The target is a plasmid stabilization system protein from Pseudomonas.

Target sequence: MNTFALRFTEVAQQSLEDQVEHLAVYQGFSSAAQRIDSLIDAIQDKLLSTPLGYPVSPQLSELGVLHYRELNTDGYRIFYEVMDSDGINDIAVLLVLGGKQSVEQALIRYCLLQPM

Starting minibinder, 66 residues: DEFEERFGRWARFWEDIVRGWVRRLLEEGEITPEEAEAIAARFYENMPEMHRYYRAKYDAEERRRQ

The two are predicted to dock like this:
């Protein structure tokens, strides 16, 4: 059984914080934080258990981007990659979106607008 | 440096997506070649600011841990 290290990129962390802030408007911070904490646990459990068990992202494949996988859990879409570089098995979570968010919206928010 | 490695992975991820998105919009006739260039330029113009922003957050979190 291979050992994997799992990391969240800074933007993946920011996207999770954004999900907490979004949910908090509707259900309060404590409830939103608990929901997102549970999501983080599920991401870690699932990806560390079966890192190659989830498909290449269908939405990104439509863009011709074939290197990134998508885990769908708890109503969220988790974009990640698995790298075996220098003999290290490495999982990087790159972005977390809600089920109704599009990659276009995320591109605008995280890449095309200056952060403030 | 751990931050620089993680930022690089993020930058590659979004570069791949921007290039694919722009190509698809061009193929579908939704944008002109000039608009495609503007979107790509906007992405690269934002990189230094995003690097500064996330570097500052990372450094602040490191100070609190130490």

Every judgment about binding here comes from a predicted interface, so structures and outcomes alike are computed rather than measured.

## Candidate 1: p.Phe13Val

The substitution p.Phe13Val, in the binder's first helix, is predicted to be severely damaging relative to the starting design, which remains the parent (the best design so far). Phe13 rests against target Tyr68, Phe79, Leu94 and Leu95. The valine candidate cannot be placed reliably on the target, so its contacts are unknown. Its short, branched side chain probably cannot fill this hydrophobic patch.

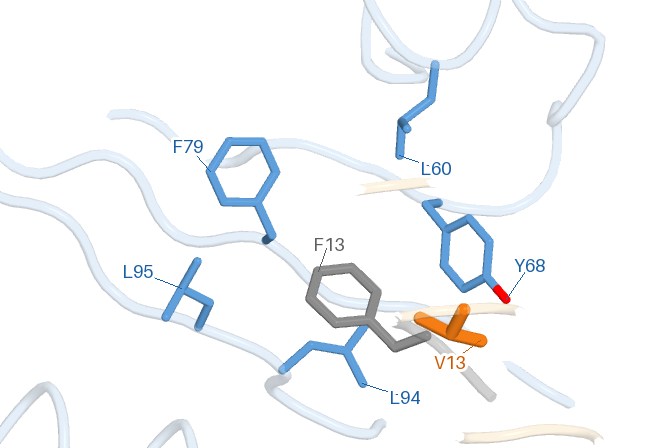
The p.Phe13Val site, with the old side chain gray, the new one orange, and target Leu60, Tyr68, Phe79, Leu94 and Leu95 blue. These views use one predicted model apiece and draw its polar contacts as dashes; the text follows the consensus of the predictions, so the two can differ.

## Candidate 2: p.Arg42Trp

In the second helix, p.Arg42Trp ranks about level with the parent and is not kept. Arginine lies against target Leu112 and hydrogen-bonds to its backbone, whereas tryptophan retains only the packing. Binder Asn46 also loses its bond to that backbone, and binder Asp16 and Glu49 lose some packing. The large ring may offset these losses, or they may matter little.

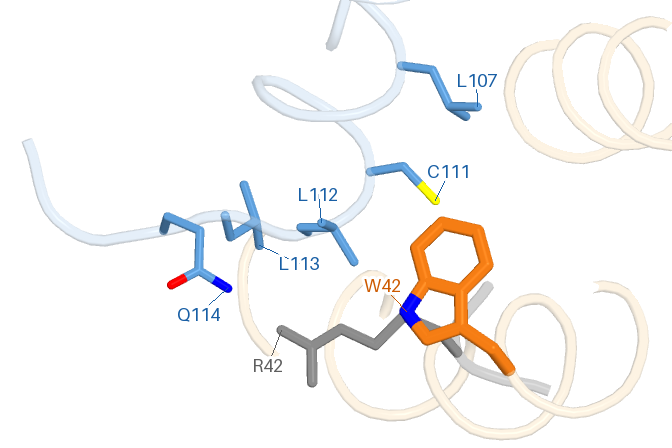
The p.Arg42Trp site beside target Leu107 and Cys111 through Gln114.

## Candidate 3: p.Arg6Met

With p.Arg6Met in the first helix, the candidate is expected to be a much stronger binder and becomes the parent. Arg6 leans on target Glu10 and forms a salt bridge with it. Methionine instead settles against target Arg7, Thr9 and Ala92. A flexible, uncharged chain plausibly suits this spot because it can cover nonpolar atoms without bringing a positive charge up to Arg7.

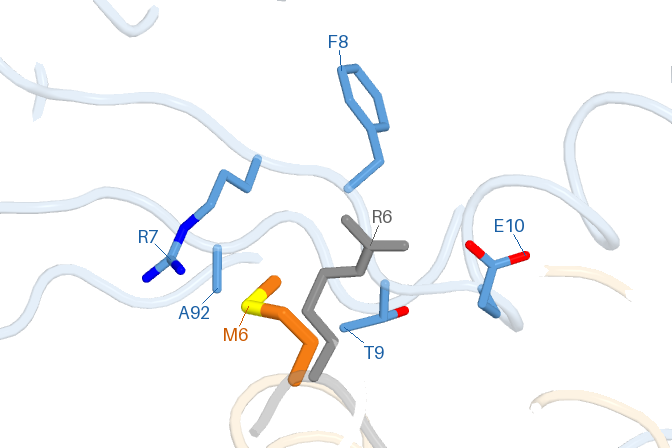
The p.Arg6Met site with target Arg7, Phe8, Thr9, Glu10 and Ala92.

## Candidate 4: p.Tyr58His

The second-helix substitution p.Tyr58His is predicted to be tolerated, with no real gain, so Tyr58 stays. Both rings touch target Glu10, and histidine adds a hydrogen bond to it. Binder Glu2 also gains a salt bridge with target Arg7. Polar contacts must compete with water, which may explain why these add so little.

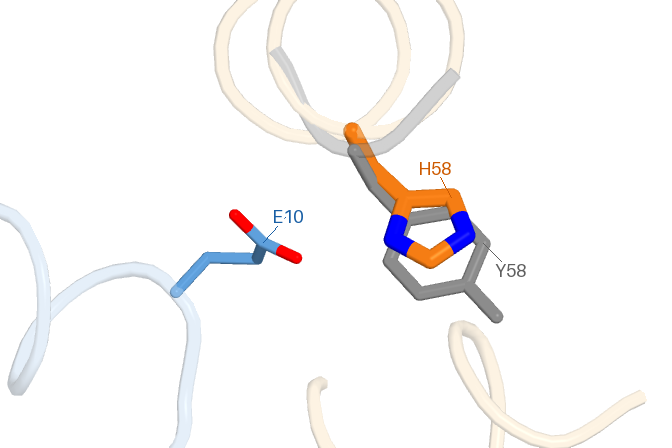
The p.Tyr58His site next to target Glu10.

## Candidate 5: p.Trp10Ser

Back in the first helix, p.Trp10Ser ranks better and is carried forward with Met6. Tryptophan spreads over target Thr9, Val11 and Cys111, while serine simply hydrogen-bonds to Thr9. Since less packing here goes with a better result, the indole may have been crowding the interface, where a small hydroxyl-bearing side chain fits more easily.

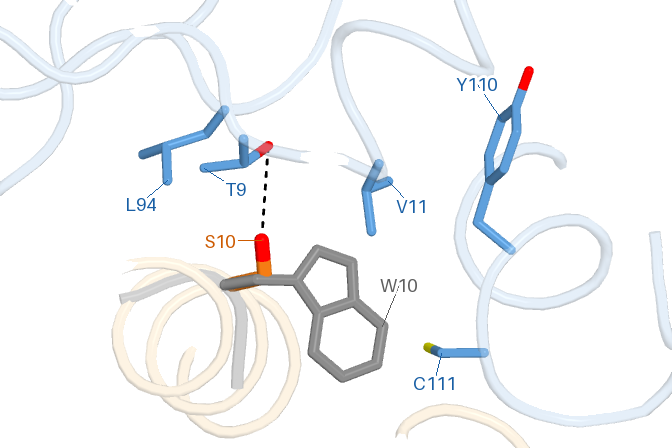
The p.Trp10Ser site among target Thr9, Val11, Leu94, Tyr110 and Cys111.

## Candidate 6: p.Arg42Thr

The ranking hardly moves with p.Arg42Thr, and the parent is retained. In this parent, Arg42 hydrogen-bonds to the backbone of target Leu112 and touches Leu113. Threonine only rests against Leu112. Both a large and a small replacement give up the hydrogen bond at no evident cost, suggesting that it is dispensable.

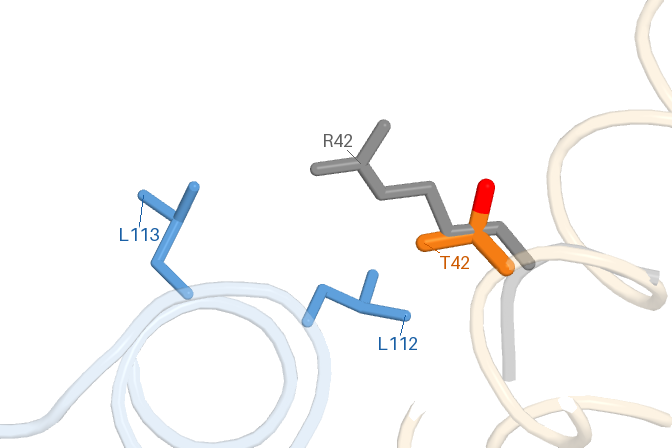
The p.Arg42Thr site beside target Leu112 and Leu113.

## Candidate 7: p.Phe13Asn

The p.Phe13Asn candidate is expected to be a far weaker binder and is set aside. No dependable bound arrangement emerges to compare with the parent's ring against target Tyr68, Phe79, Leu94 and Leu95. Asparagine is smaller and polar, and burying its amide among mostly nonpolar side chains would probably sacrifice bonds to water for little return.

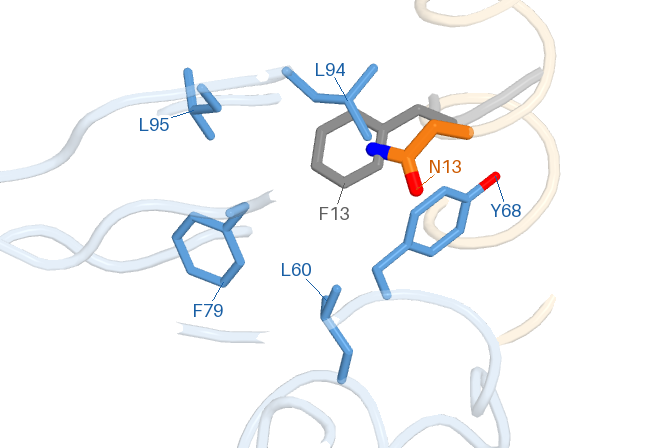
The p.Phe13Asn variant overlaid on the parent's pose, with target Leu60, Tyr68, Phe79, Leu94 and Leu95.

## Candidate 8: p.Phe13Tyr

At the same position, p.Phe13Tyr ranks far worse, so Phe13 stays. Tyrosine preserves the ring and adds only a hydroxyl, yet this complex too cannot be modelled with confidence. The target patch may offer neither room nor a partner for that group. Together with valine and asparagine, this suggests a site selective for both size and nonpolar character.

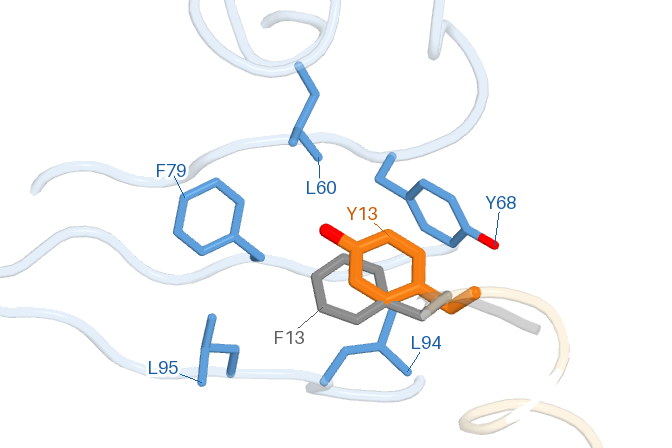
The p.Phe13Tyr variant overlaid on the parent's pose, with target Leu60, Tyr68, Phe79, Leu94 and Leu95.

## Candidate 9: p.Arg65Asn

Near the binder's C terminus, p.Arg65Asn is predicted to be tolerated but offers no advantage, and it is not adopted. Neither side chain keeps a consistent contact with the target. That fits a position outside the working interface, where length and charge can change with little consequence.

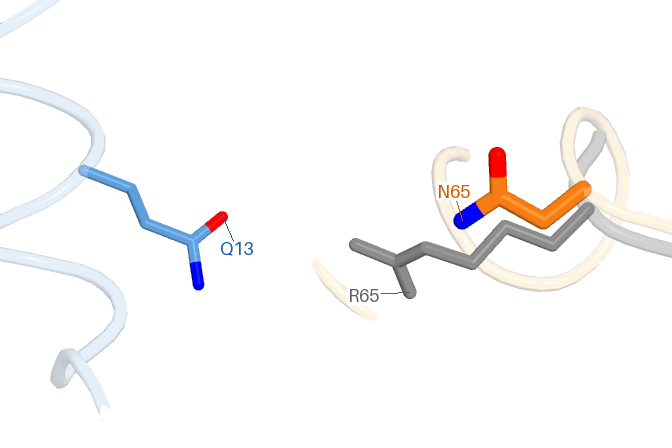
The p.Arg65Asn site, shown with target Gln13.

## Candidate 10: p.Glu5Arg

Early in the first helix, p.Glu5Arg is predicted to be advantageous and joins Met6 and Ser10 in the parent. Glu5 forms a salt bridge with target Arg7 but also sits near the negative charge of target Asp90. Arginine has no lasting target contact, so the gain may come partly from removing that repulsion.

Elsewhere, binder Arg9 no longer sits close to the like charge of target Arg7. Binder Met6 and Glu49 pick up packing against target Ala92 and Pro115, respectively, and the hydrogen bond to target Gln14 passes from binder Tyr53 to Lys57.

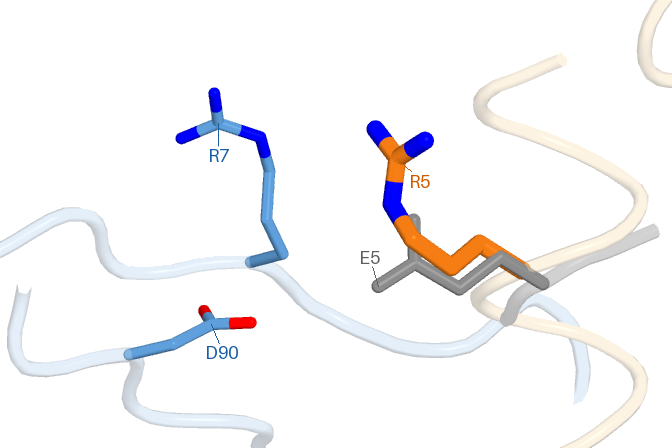
The p.Glu5Arg site with target Arg7 and Asp90.

## Candidate 11: p.Asn46Tyr

Introducing p.Asn46Tyr into the second helix is predicted to be highly damaging, and the parent stands. Asn46 hydrogen-bonds to the backbone of target Cys111 and Leu113, where a helix gives way to a loop. Tyrosine trades those bonds for packing against Leu112, and some first-helix packing is lost too. The compact amide probably matches the backbone geometry in a way the long ring cannot.

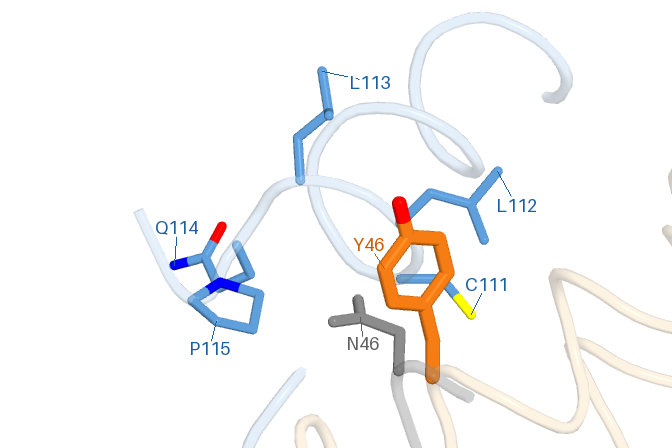
The p.Asn46Tyr site along target Cys111 through Pro115.

## Candidate 12: p.Arg9Glu

The first-helix charge reversal p.Arg9Glu ranks far worse and is dropped. Arg9 lies across target Glu81, Met83 and Ala92, forming salt bridges with Glu81 and Asp90. Glutamate keeps the Met83 contact and pairs with target Arg7 instead. That new bridge apparently cannot replace a positive charge matched to the acidic side chains on these strands.

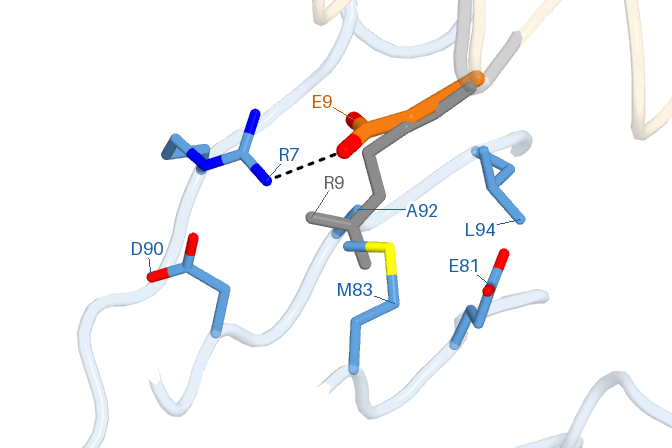
The p.Arg9Glu site with target Arg7, Glu81, Met83, Asp90 and Ala92.

## Candidate 13: p.Met6Arg

Restoring the starting residue through p.Met6Arg is expected to give a much weaker binder, so Met6 stays. Arginine returns to its salt bridge with target Glu10, abandoning methionine's contacts with target Arg7, Thr9 and Ala92. Binder Arg9, Ser10 and Glu49 also lose packing. The preference for methionine thus holds even after the changes at binder positions 5 and 10.

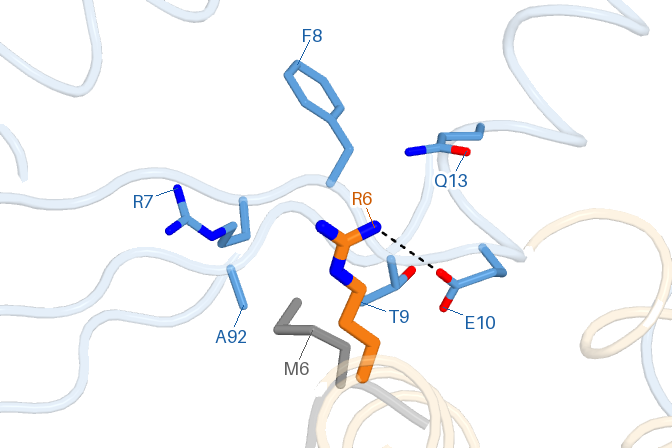
The p.Met6Arg site with target Arg7, Thr9, Glu10 and Ala92.

## Candidate 14: p.Ser10Thr

The p.Ser10Thr candidate ranks worse, and serine is retained. Ser10 sits against target Thr9 in this parent, whereas threonine, with its extra methyl group, meets target Val11. Binder Trp14 loses contact with target Val11 and Tyr110, although the second helix gains contacts. As with tryptophan, extra bulk at position 10 may keep neighboring side chains from seating well.

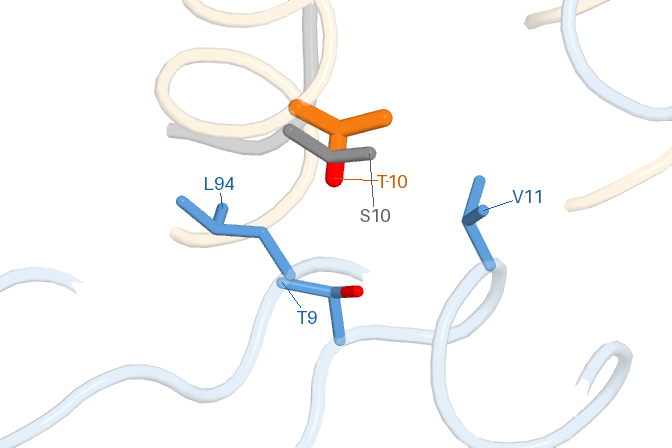
The p.Ser10Thr site beside target Thr9, Val11 and Leu94.

## Candidate 15: p.Met50Pro

Within the second helix, p.Met50Pro is predicted to be very damaging and is not carried forward. Methionine touches target Cys111, while proline makes no persistent contact, and contacts shift along both binder helices. Proline lacks the backbone amide hydrogen that a helix relies on, so distortion probably adds to the lost packing. This candidate cannot separate the two effects.

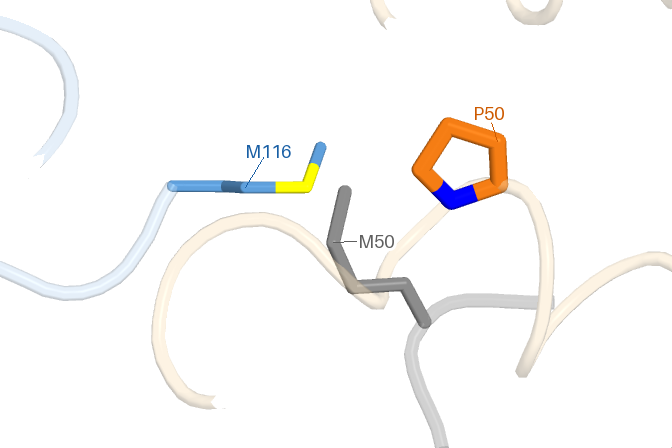
The p.Met50Pro site, with the parent binder overlaid on the new pose and target Met116 drawn.

## Candidate 16: p.Tyr54Phe

One turn further along, p.Tyr54Phe ranks essentially the same as the parent, which keeps its tyrosine. Either ring lies against target Glu10, Val11 and Gln14. The hydroxyl therefore seems unimportant here, in contrast to binder position 13, where the same chemical difference has a large effect.

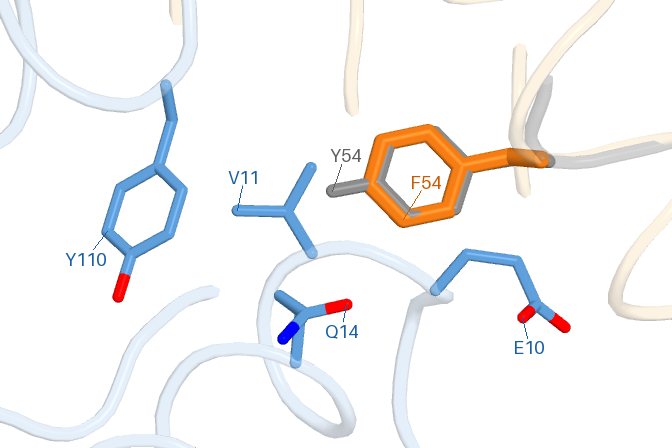
The p.Tyr54Phe site with target Glu10, Val11, Gln14 and Tyr110.

## Candidate 17: p.Tyr54Lys

With p.Tyr54Lys, a weaker binder is expected, and the parent is unchanged. Lysine still touches target Glu10 but loses Val11 and Gln14, and it forms no salt bridge despite the nearby acid. Binder Phe3, Arg9 and Arg42 also lose packing. Given the phenylalanine result, a broad aromatic surface is probably what this position supplies.

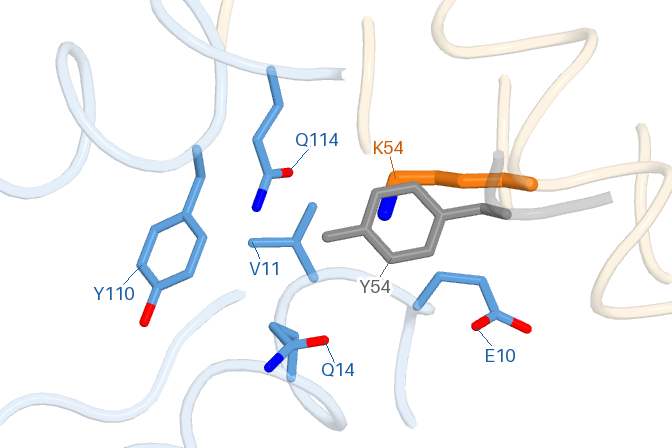
The p.Tyr54Lys site with target Glu10, Val11, Gln14, Tyr110 and Gln114.

## Candidate 18: p.Met6Glu

In the first helix, p.Met6Glu ranks worse and is not kept. Glutamate stays against target Arg7 and forms a salt bridge with it, but gives up target Thr9 and Ala92. Binder Arg9 also loses its bridge to target Glu81. Both charged residues tried at position 6 find a partner yet trail methionine, suggesting that nonpolar packing is worth more here.

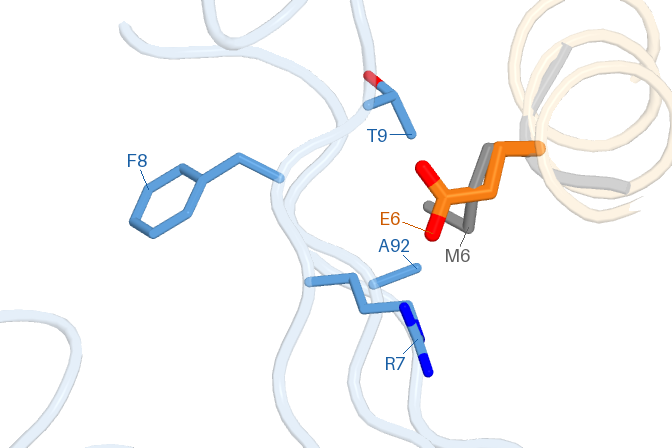
The p.Met6Glu site with target Arg7, Phe8, Thr9 and Ala92.

## The resulting design

The best design overall is candidate 10, which carries p.Glu5Arg, p.Arg6Met and p.Trp10Ser. It ranks far better than the starting design, and its interface is predicted with confidence.

Final sequence: DEFERMFGRSARFWEDIVRGWVRRLLEEGEITPEEAEAIAARFYENMPEMHRYYRAKYDAEERRRQ

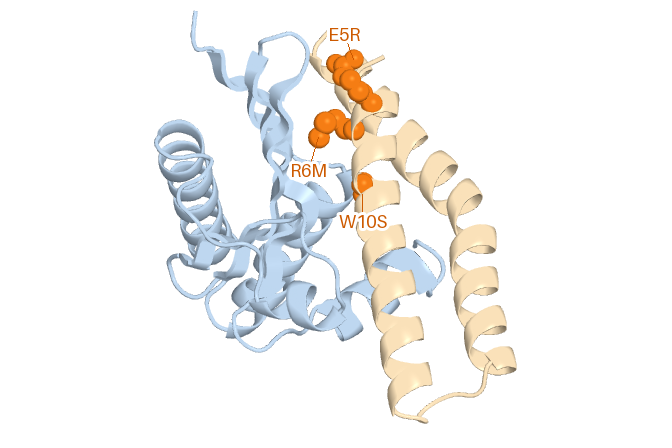
The whole final complex, with the target pale blue, the binder pale orange and the side chains that differ from the start as orange spheres.

## What this target wants from a binder

On the binder's first helix, the predictions favor phenylalanine at 13 for the patch of target Tyr68, Phe79, Leu94 and Leu95, arginine at 9 for target Glu81 and Asp90, and methionine at 6 for target Arg7, Thr9 and Ala92. They prefer a small serine at 10, and arginine over glutamate at 5. Binder Trp14, Ile17, Val18 and Trp21 cover the surface around target Leu107 in the model, though no substitution tests them.

On the second helix, the predictions favor asparagine at 46 to bond with the target backbone, methionine over proline at 50, and an aromatic ring at 54. Positions 42, 58 and 65 accept the replacements tried.

The predictions argue against smaller or more polar residues at 13, charge at 6, an acid at 9, added bulk at 10 or 46, proline at 50 and lysine at 54. They give no support to trading well-fitted packing for a new salt bridge.